Designing an antibody Fv against a Ruminococcus DUF4314 protein

How can one binding surface accommodate both a cluster of acids and a run of greasy and aromatic side chains? This site on the DUF4314 domain-containing protein from Ruminococcus presents both, along with a histidine and several serines. Buried charges and hydroxyls need partners to replace water, while nonpolar groups need a close fit.

Target sequence: MMDSITVGAKIKLNDAGTYSEKPVGSTATIIYIDEHDMVYVEWSDGKLSSYSEGQLRKSFVPAIA

Starting Fv: VH: EVQLVESGGGLVKPGGSLKLSCAASGFSIEAASMSWVRQSPEKRLEWVAEVQPDDDKKYYPDTLTGRFTISRDNAKNTLYLEMTSLRSEDTAMYYCASFEHVVDYWGQGTLVTVSA VL: DIVMTQSPSSLAVSVGEKVTMSCRSSQSSGDRSNGNIGVAWFQQKPGQSPKMLIYWNKYRSSGVPDRFTGSGSGTDFTLTISSVQAEDLAVYYCKQSSSVRTFGGGTKLEIK

This is the structural model for those sequences.
């Protein structure tokens, strides 16, 4: 469960949704949160995606074993 | 094919109101951050409103807060901009846009002219 | 608010020449972030809507030719066109989304 959304958090895609190009289980790191609460993540392949806080909470879980 | 089609622009006197529409096709506006961006006669671009996916959070520049309202109707896949207390400096081409991290979409714009 | 300042305001080059244009932000990070700002670059050809070329400083949007390269971090960002083509006649805008959303004033590229 995503308790907080903070820069540096490692996350794992749990539900790909309509627009995701990444498979479920892909991991990313939160690198930036802008003033409108859009959350920017860097995937392990170095690419970026952005999500609203709500989208992030729906689609991701913490990546900690 | 993604399309955004703005409508509702026109000539209005200072102090008047207009409601702009943006009909979207080829994607769901419910899942996207949607914006209105205007371009002045001097070609300056200015972001004027944003609505976030899912929770309908809305953002405006401080100078426009209280005069402009963004909204969407997800069933019609349509974005709106309601503008009140219009001033001459609001004269611009108004674009509906989504410019997230991978691909942007823009309409062709609808012209709003505020003139006595 | 983050002010985005573009330079030059205009330039004219011949086809095949390399072009570099600059965008400078008034601060290196947004209000809520402990990281650097992200900058996007847009192209607006005469009579057309803007189109994104570059997002987050350096990533090319889908379908954008390899001759367009974005770079920079902190407060200094550049867009480079390695070999200008006639169809590159446009105004180029930078934009940041880290603190509200603000555009630069544009750089007009003309072809000699």
């Amino acid at each position: 469960m995503m308790d907080s959304i903070t820069v540096g958090a490692k996350i794992k895609l749990n539900d790909a949704g309509t627009y995701s190009e990444k498979p479920v289980g892909s991991t990313a790191t939160i690198i930036y949160i802008d003033e409108h609460d859009m959350v920017y993540v860097e995937w392990s392949d170095g690419k970026l995606s952005s999500y609203s806080e709500g989208q992030l909470r729906k689609s991701f879980v913490p990546a900690i074993a | 094919e993604v399309q955004l089609v703005e409508s509702g622009g026109g000539l209005v006197k200072p102090g008047g109101s207009l409601k702009l529409s943006c009909a979207a096709s080829g994607f769901s506006i419910e899942a996207a951050s949607m914006s209105w961006v205007r371009q002045s006669p001097e070609k300056r671009l200015e972001w004027v409103a944003e609505v976030q996916p899912d929770d309908d959070k809305k953002y405006y520049p401080d100078t426009l807060t209280g005069r402009f309202t963004i909204s969407r109707d997800n069933a019609k896949n349509t974005l709106y901009l309601e503008m009140t207390s219009l001033r001459s400096e609001d004269t611009a081409m108004y674009y509906c846009a989504s410019f997230e991290h991978v691909v942007d979409y823009w309409g062709q714009g609808t012209l709003v002219t505020v003139s006595a | 608010d983050i002010v985005m300042t573009q330079s030059p305001s205009s330039l004219a080059v011949s086809v095949g020449e390399k072009v570099t244009m600059s965008c400078r932000s008034s601060q290196s990070s947004g209000d809520r972030s402990n990281g650097n700002i992200g900058v996007a670059w847009f192209q607006q050809k005469p009579g057309q809507s803007p189109k994104m070329l570059i997002y987050w400083n350096k990533y090319r949007s889908s379908g954008v030719p390899d001759r367009f390269t974005g770079s920079g971090s902190g407060t200094d960002f550049t867009l480079t066109i390695s070999s200008v083509q006639a169809e590159d006649l446009a105004v180029y805008y930078c934009k940041q989304s880290s603190s509200v959303r603000t555009f630069g004033g544009g750089t007009k590229l003309e072809i000699k």

All structures and binding effects here come from computation, not measurement. HC and LC mark the antibody's heavy and light chains, each numbered sequentially; residues without these labels belong to the target. The starting Fv is the first lead.

1. Q: What follows from HC Q52R and D54W in CDR-H2, with LC Y59K in CDR-L2? A: The variant is a poorer predicted binder. In the current lead, HC Gln52 hydrogen-bonds to the His36 backbone, HC Asp54 pairs with Lys58, and LC Tyr59 rests against Leu48. Tryptophan cannot form that salt bridge, but the variant's placement is too uncertain to identify a culprit.

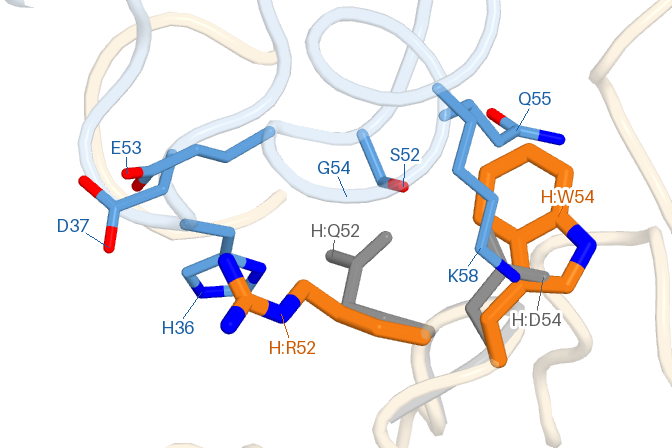
HC D54W and Q52R (old side chains gray, new orange) overlaid on the earlier pose, near target His36, Gln55 and Lys58 (blue). Dashes in these pictures mark polar contacts in a single prediction; a bond that most other predictions lack is treated as absent in the text.

2. Q: How do HC E50N and K57Y in CDR-H2 fare with LC G35E in CDR-L1? A: Weaker binding is expected, and no reliable pose emerges. HC Lys57 and LC Gly35 only graze the target, whereas HC Glu50 hydrogen-bonds to His36. Shorter, neutral asparagine may be a poor stand-in for that carboxylate.

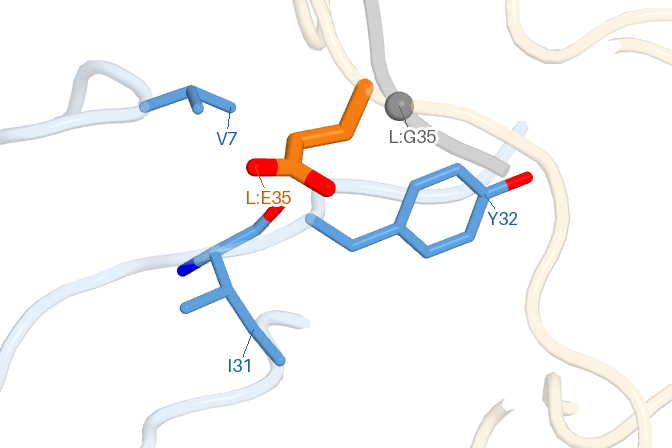
LC G35E beside target Val7, Ile31 and Tyr32.

3. Q: What about HC Y59P in CDR-H2, LC Y59Q in CDR-L2 and LC S99A in CDR-L3? A: This is a poorer predicted binder, with uncertain geometry. The substitutions remove two contacting rings: HC Tyr59 lies against His36 and bonds to its backbone, and LC Tyr59 covers Leu48. Those losses plausibly outweigh changing LC Ser99, which just brushes Glu35.

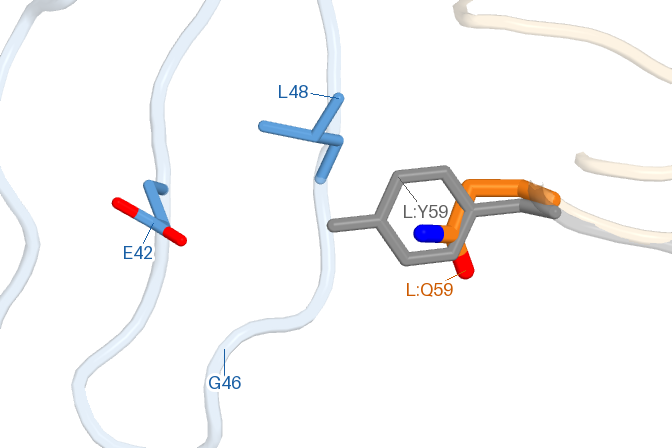
LC Y59Q overlaid on the earlier pose, near target Glu42, Gly46 and Leu48.

4. Q: What happens with HC S28M in CDR-H1, HC P53Q in CDR-H2 and LC S98K in CDR-L3? A: The variant is expected to be a weaker binder and cannot be placed reliably. HC Ser28 is peripheral, but HC Pro53 fits against Ser52 and Gln55, and LC Ser98 hydrogen-bonds to Tyr32. Long, flexible replacements may suit neither spot.

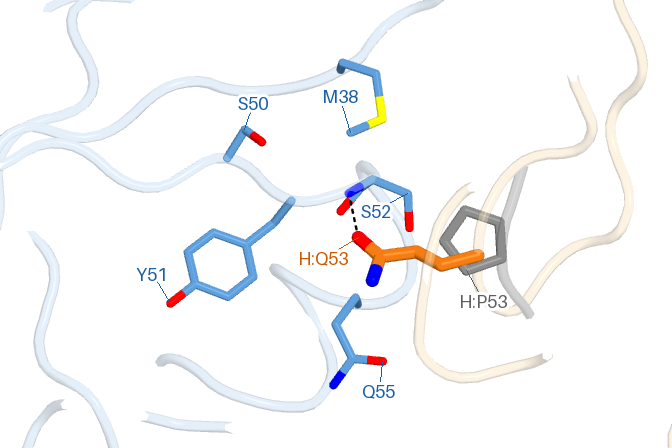
HC P53Q near target Met38, Ser52 and Gln55.

5. Q: And if HC P53Q comes with LC S33Y in CDR-L1 and LC W56F in CDR-L2? A: Again the result is a poorer predicted binder without a dependable pose. LC Ser33 touches Tyr32, while LC Trp56 spans Tyr32 and Leu48, a reach phenylalanine may lack. The recurring proline substitution is also suspect.

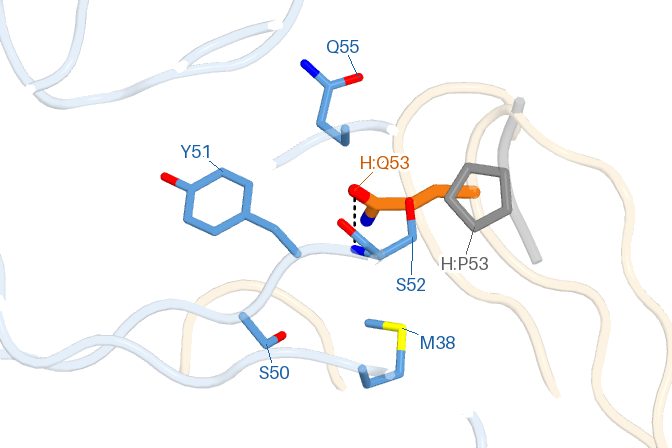
HC P53Q with target Ser50, Ser52 and Gln55.

6. Q: What comes of HC Q52M in CDR-H2 plus LC N34L in CDR-L1? A: Predicted binding is about unchanged, and the current lead stays. Methionine cannot reproduce HC Gln52's bond to the His36 backbone, though it could suit neighboring Met38, as leucine could suit LC Asn34's partner, Val7. With the pose unresolved, such compensation remains a guess.

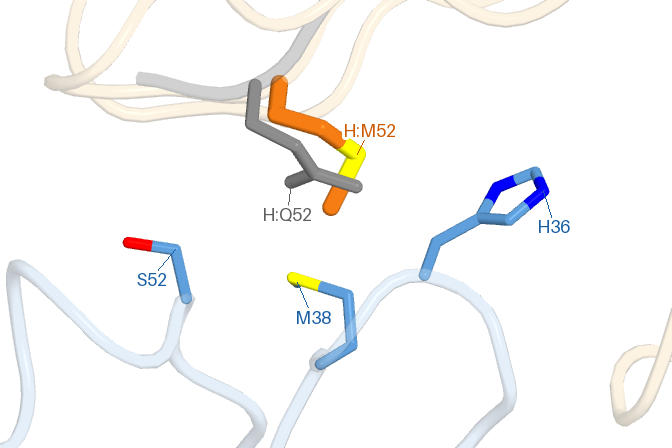
HC Q52M near target His36, Met38 and Ser52.

7. Q: How does the combination of HC P53G, LC D31S in CDR-L1 and LC S98T perform? A: It is expected to be a weaker binder, and its position is uncertain. Removing LC Asp31 should relieve repulsion from Glu35. However, glycine gives up HC Pro53's rigidity and contact surface, and branched threonine may crowd Tyr32.

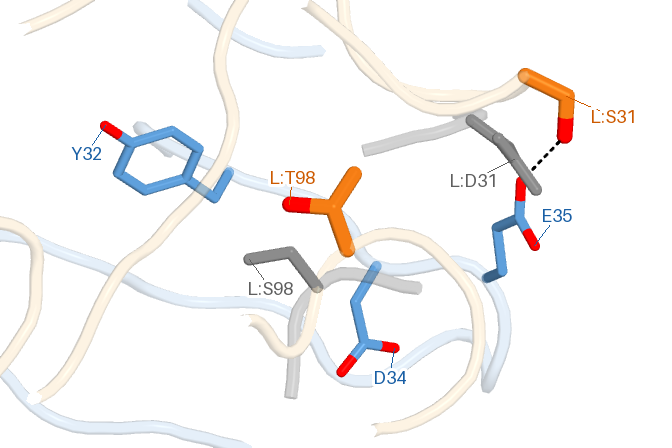
LC S98T and D31S beside target Tyr32, Asp34 and Glu35.

8. Q: What do HC F99H in CDR-H3 and LC S98G do together? A: They give a better predicted binder, which becomes the current lead. HC His99 lightly touches Tyr40 and Ser50, where phenylalanine had no steady contact. LC Gly98 loses serine's bonds to Tyr32 and Glu35, but contacts form elsewhere: HC His101 with Tyr51, HC Val102 with Tyr40, and LC Ile37 with Tyr32. The loops may settle more closely, though neither substitution can be credited alone.

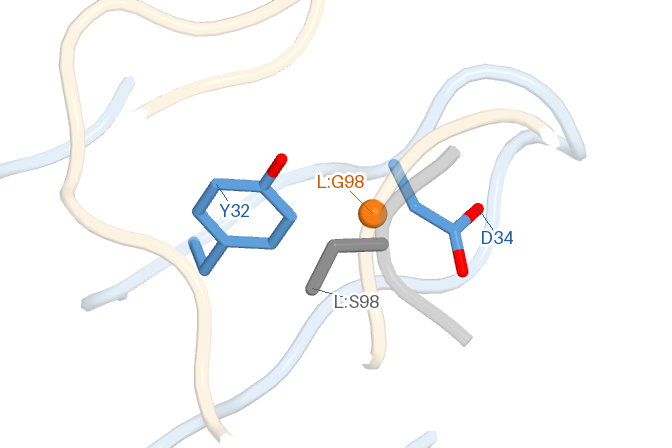
LC S98G near target Tyr32 and Asp34.

9. Q: What is the effect of HC S33Y in CDR-H1 with LC G35Q? A: The pair yields a poorer predicted binder. Both positions go from glancing to real contact: HC Tyr33 lies against Met38, and LC Gln35 meets Tyr32 and bonds to the Ile33 backbone. Meanwhile LC Ile37 loses Tyr32. These contacts do not clearly explain the decline.

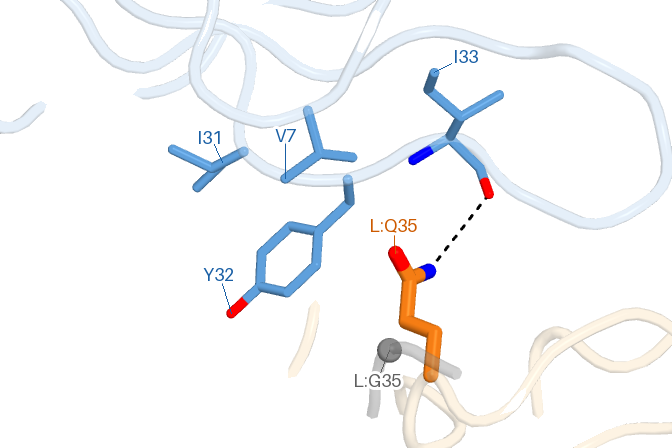
LC G35Q, with the old binder overlaid on the new pose, near target Val7, Tyr32 and Ile33.

10. Q: Where do HC D54Q and HC V102F, in CDR-H2 and CDR-H3, leave things? A: The variant is an equally good predicted binder, or nearly so, and is not kept. HC Gln54 trades the Lys58 salt bridge for contact with Gln55. HC Phe102 retains valine's Tyr40 and Leu48 contacts and adds Ser49. The changes may cancel, or both may matter little.

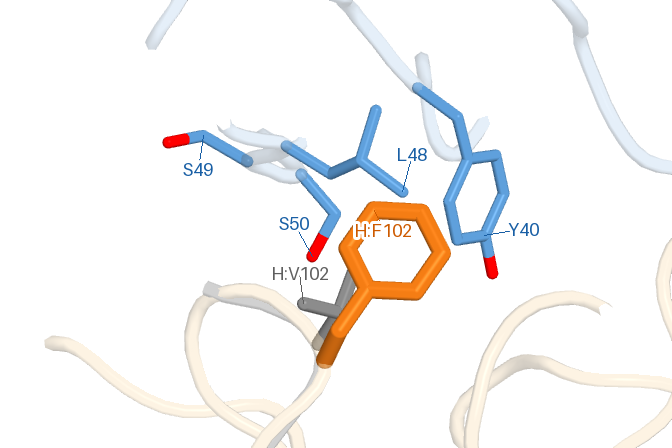
HC V102F beside target Tyr40, Leu48 and Ser49.

11. Q: What if HC S33Y is joined by HC H101N in CDR-H3 and LC S99K? A: This variant is expected to be a stronger binder, and all three substitutions enter the current lead. The pose shifts. HC Tyr33, replacing a serine that only skimmed Met38, hydrogen-bonds to the backbone of His36, Asp37 and Met38. HC Asn101 exchanges histidine's packing against Tyr51 for hydrogen bonds with Ser49 and Ser50, and LC Lys99 bonds to His36 through its own backbone. HC Asp54 gains bonds to Ser52 and Gly54, while HC Gln52 loses its contacts. Compared with variant 9, the tyrosine's value seems to depend on its surroundings.

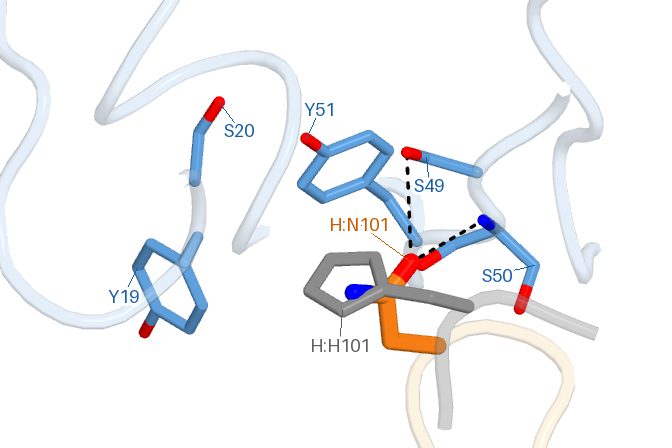
HC H101N near target Ser49, Ser50 and Tyr51.

12. Q: What results from HC A31N in CDR-H1 with LC N36E in CDR-L1? A: Expected binding holds roughly level, so neither is adopted. HC Asn31 keeps alanine's backbone bond to Gln55. LC Glu36 makes a backbone bond to Tyr32 where asparagine had no steady contact. Neither new side chain finds a partner, which may explain the tie.

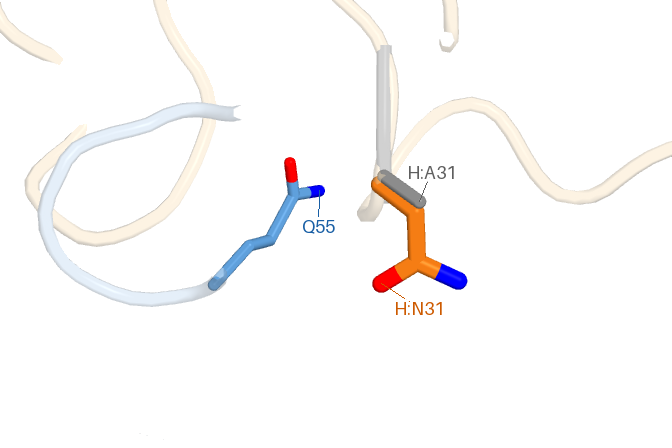
HC A31N beside target Gln55.

13. Q: How do HC N101F and V102E in CDR-H3 fare alongside LC R32Y in CDR-L1? A: The variant is a far poorer predicted binder, with no trustworthy pose. Phenylalanine lacks HC Asn101's hydrogen-bonding amide, glutamate puts charge where HC Val102 meets Tyr40, and tyrosine cannot replace LC Arg32's salt bridge to Asp37. Any of these could contribute.

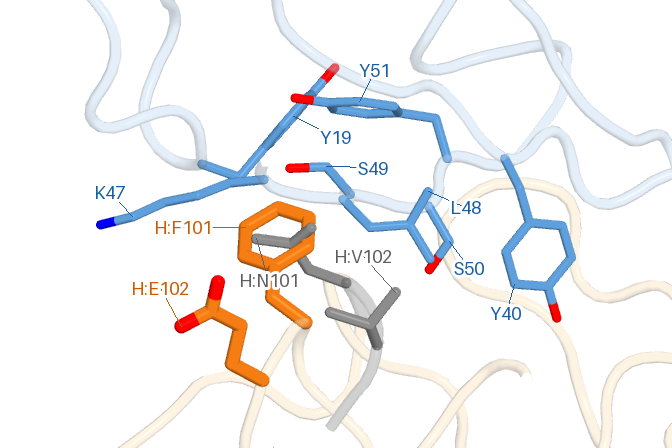
HC N101F and V102E near target Tyr40, Ser49 and Ser50.

14. Q: What about HC H99S and V102D, plus LC G30K in CDR-L1? A: A much weaker binder is expected, and its arrangement is unresolved. LC Gly30 scarcely reaches Glu35, but HC His99 now contacts Met38 and bonds to Ser50, a double role serine is probably too small for. An acid again replaces HC Val102, suggesting that this spot disfavors negative charge.

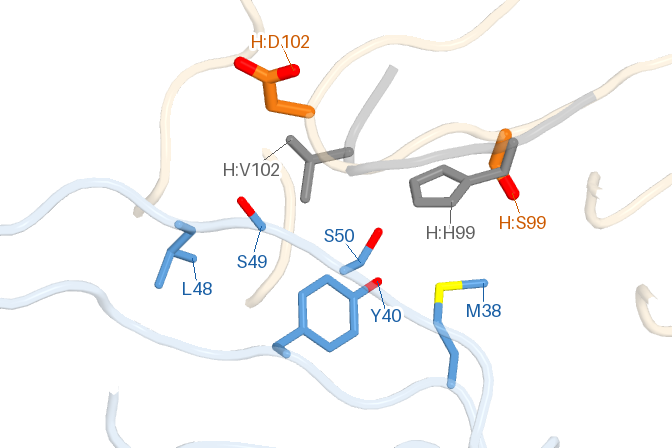
HC V102D and H99S overlaid on the earlier pose, near target Met38, Tyr40 and Ser50.

15. Q: What follows from LC D31E, framework LC Y55F and LC R101I in CDR-L3? A: Together they make a far poorer predicted binder that cannot be positioned reliably. Glutamate keeps LC Asp31's negative charge near Glu35, and phenylalanine keeps the ring LC Tyr55 sets against Tyr40 and Leu48. Isoleucine is the likeliest cause, since it cannot supply LC Arg101's salt bridge to Asp34 or hydrogen bond to His36.

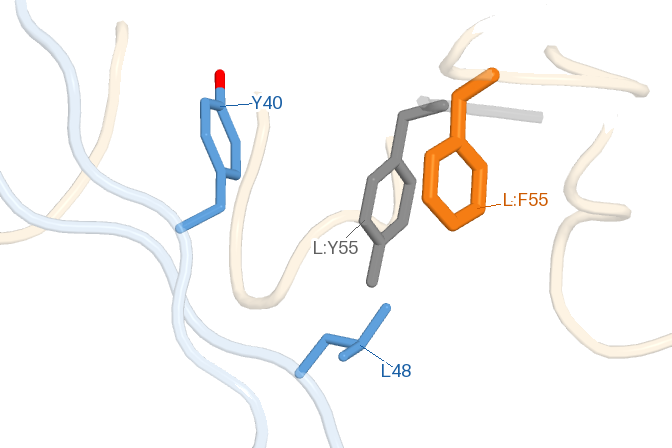
LC Y55F beside target Tyr40 and Leu48.

16. Q: What happens when HC A31N and LC G35Q accompany HC D104E in CDR-H3? A: The variant is a better predicted binder and becomes the current lead. HC Asn31 keeps the Gln55 backbone bond and now also touches and hydrogen-bonds to Tyr19. LC Gln35 lies against Val7 and Tyr32, where glycine had no steady contact, though LC Tyr55 loses Tyr40. HC position 104 has no steady target contact before or after. The added contacts may explain the gain, but variants 9 and 12 caution that these substitutions do not help in every combination.

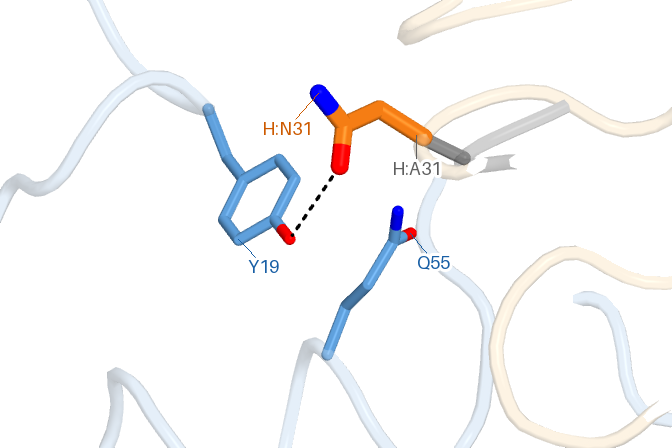
HC A31N near target Tyr19 and Gln55.

Variant 16 is the best overall, a far better predicted binder than the start, with a confidently modelled interface. It carries HC A31N, S33Y, F99H, H101N and D104E, and LC G35Q, S98G and S99K.

Final Fv: VH: EVQLVESGGGLVKPGGSLKLSCAASGFSIENAYMSWVRQSPEKRLEWVAEVQPDDDKKYYPDTLTGRFTISRDNAKNTLYLEMTSLRSEDTAMYYCASHENVVEYWGQGTLVTVSA VL: DIVMTQSPSSLAVSVGEKVTMSCRSSQSSGDRSNQNIGVAWFQQKPGQSPKMLIYWNKYRSSGVPDRFTGSGSGTDFTLTISSVQAEDLAVYYCKQSGKVRTFGGGTKLEIK

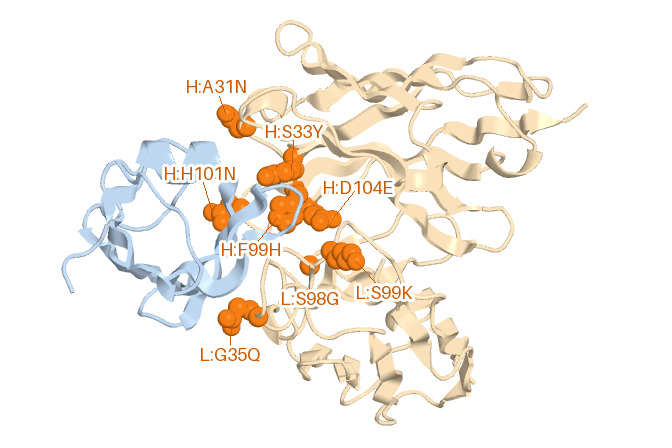
The final complex, with the target pale blue, the binder pale orange and side chains changed from the start as orange spheres.

What does this target want? Around the acidic stretch, the predictions favor arginines at LC 32 and LC 101 to pair with Asp37, Glu53 and Asp34, and lysine at HC 57 for Asp37. His36 is held by HC Glu50 and the rings of HC Trp47, Tyr33 and Tyr59. The Ser49 and Ser50 strand suits hydrogen-bonding side chains, HC His99 and Asn101, beside an uncharged residue at HC 102. The patch around Tyr32 and Leu48 suits aromatics, LC Tyr55, Trp56 and Tyr59, with glycine at LC 98. At the edges, the amides of HC Asn31 and LC Gln35 reach Tyr19 and Val7.

The predictions disfavor acids at HC 102, replacing HC Pro53, enlarging LC 98 and removing either arginine. Because every variant combines substitutions, these preferences are inferences that may shift with the pose.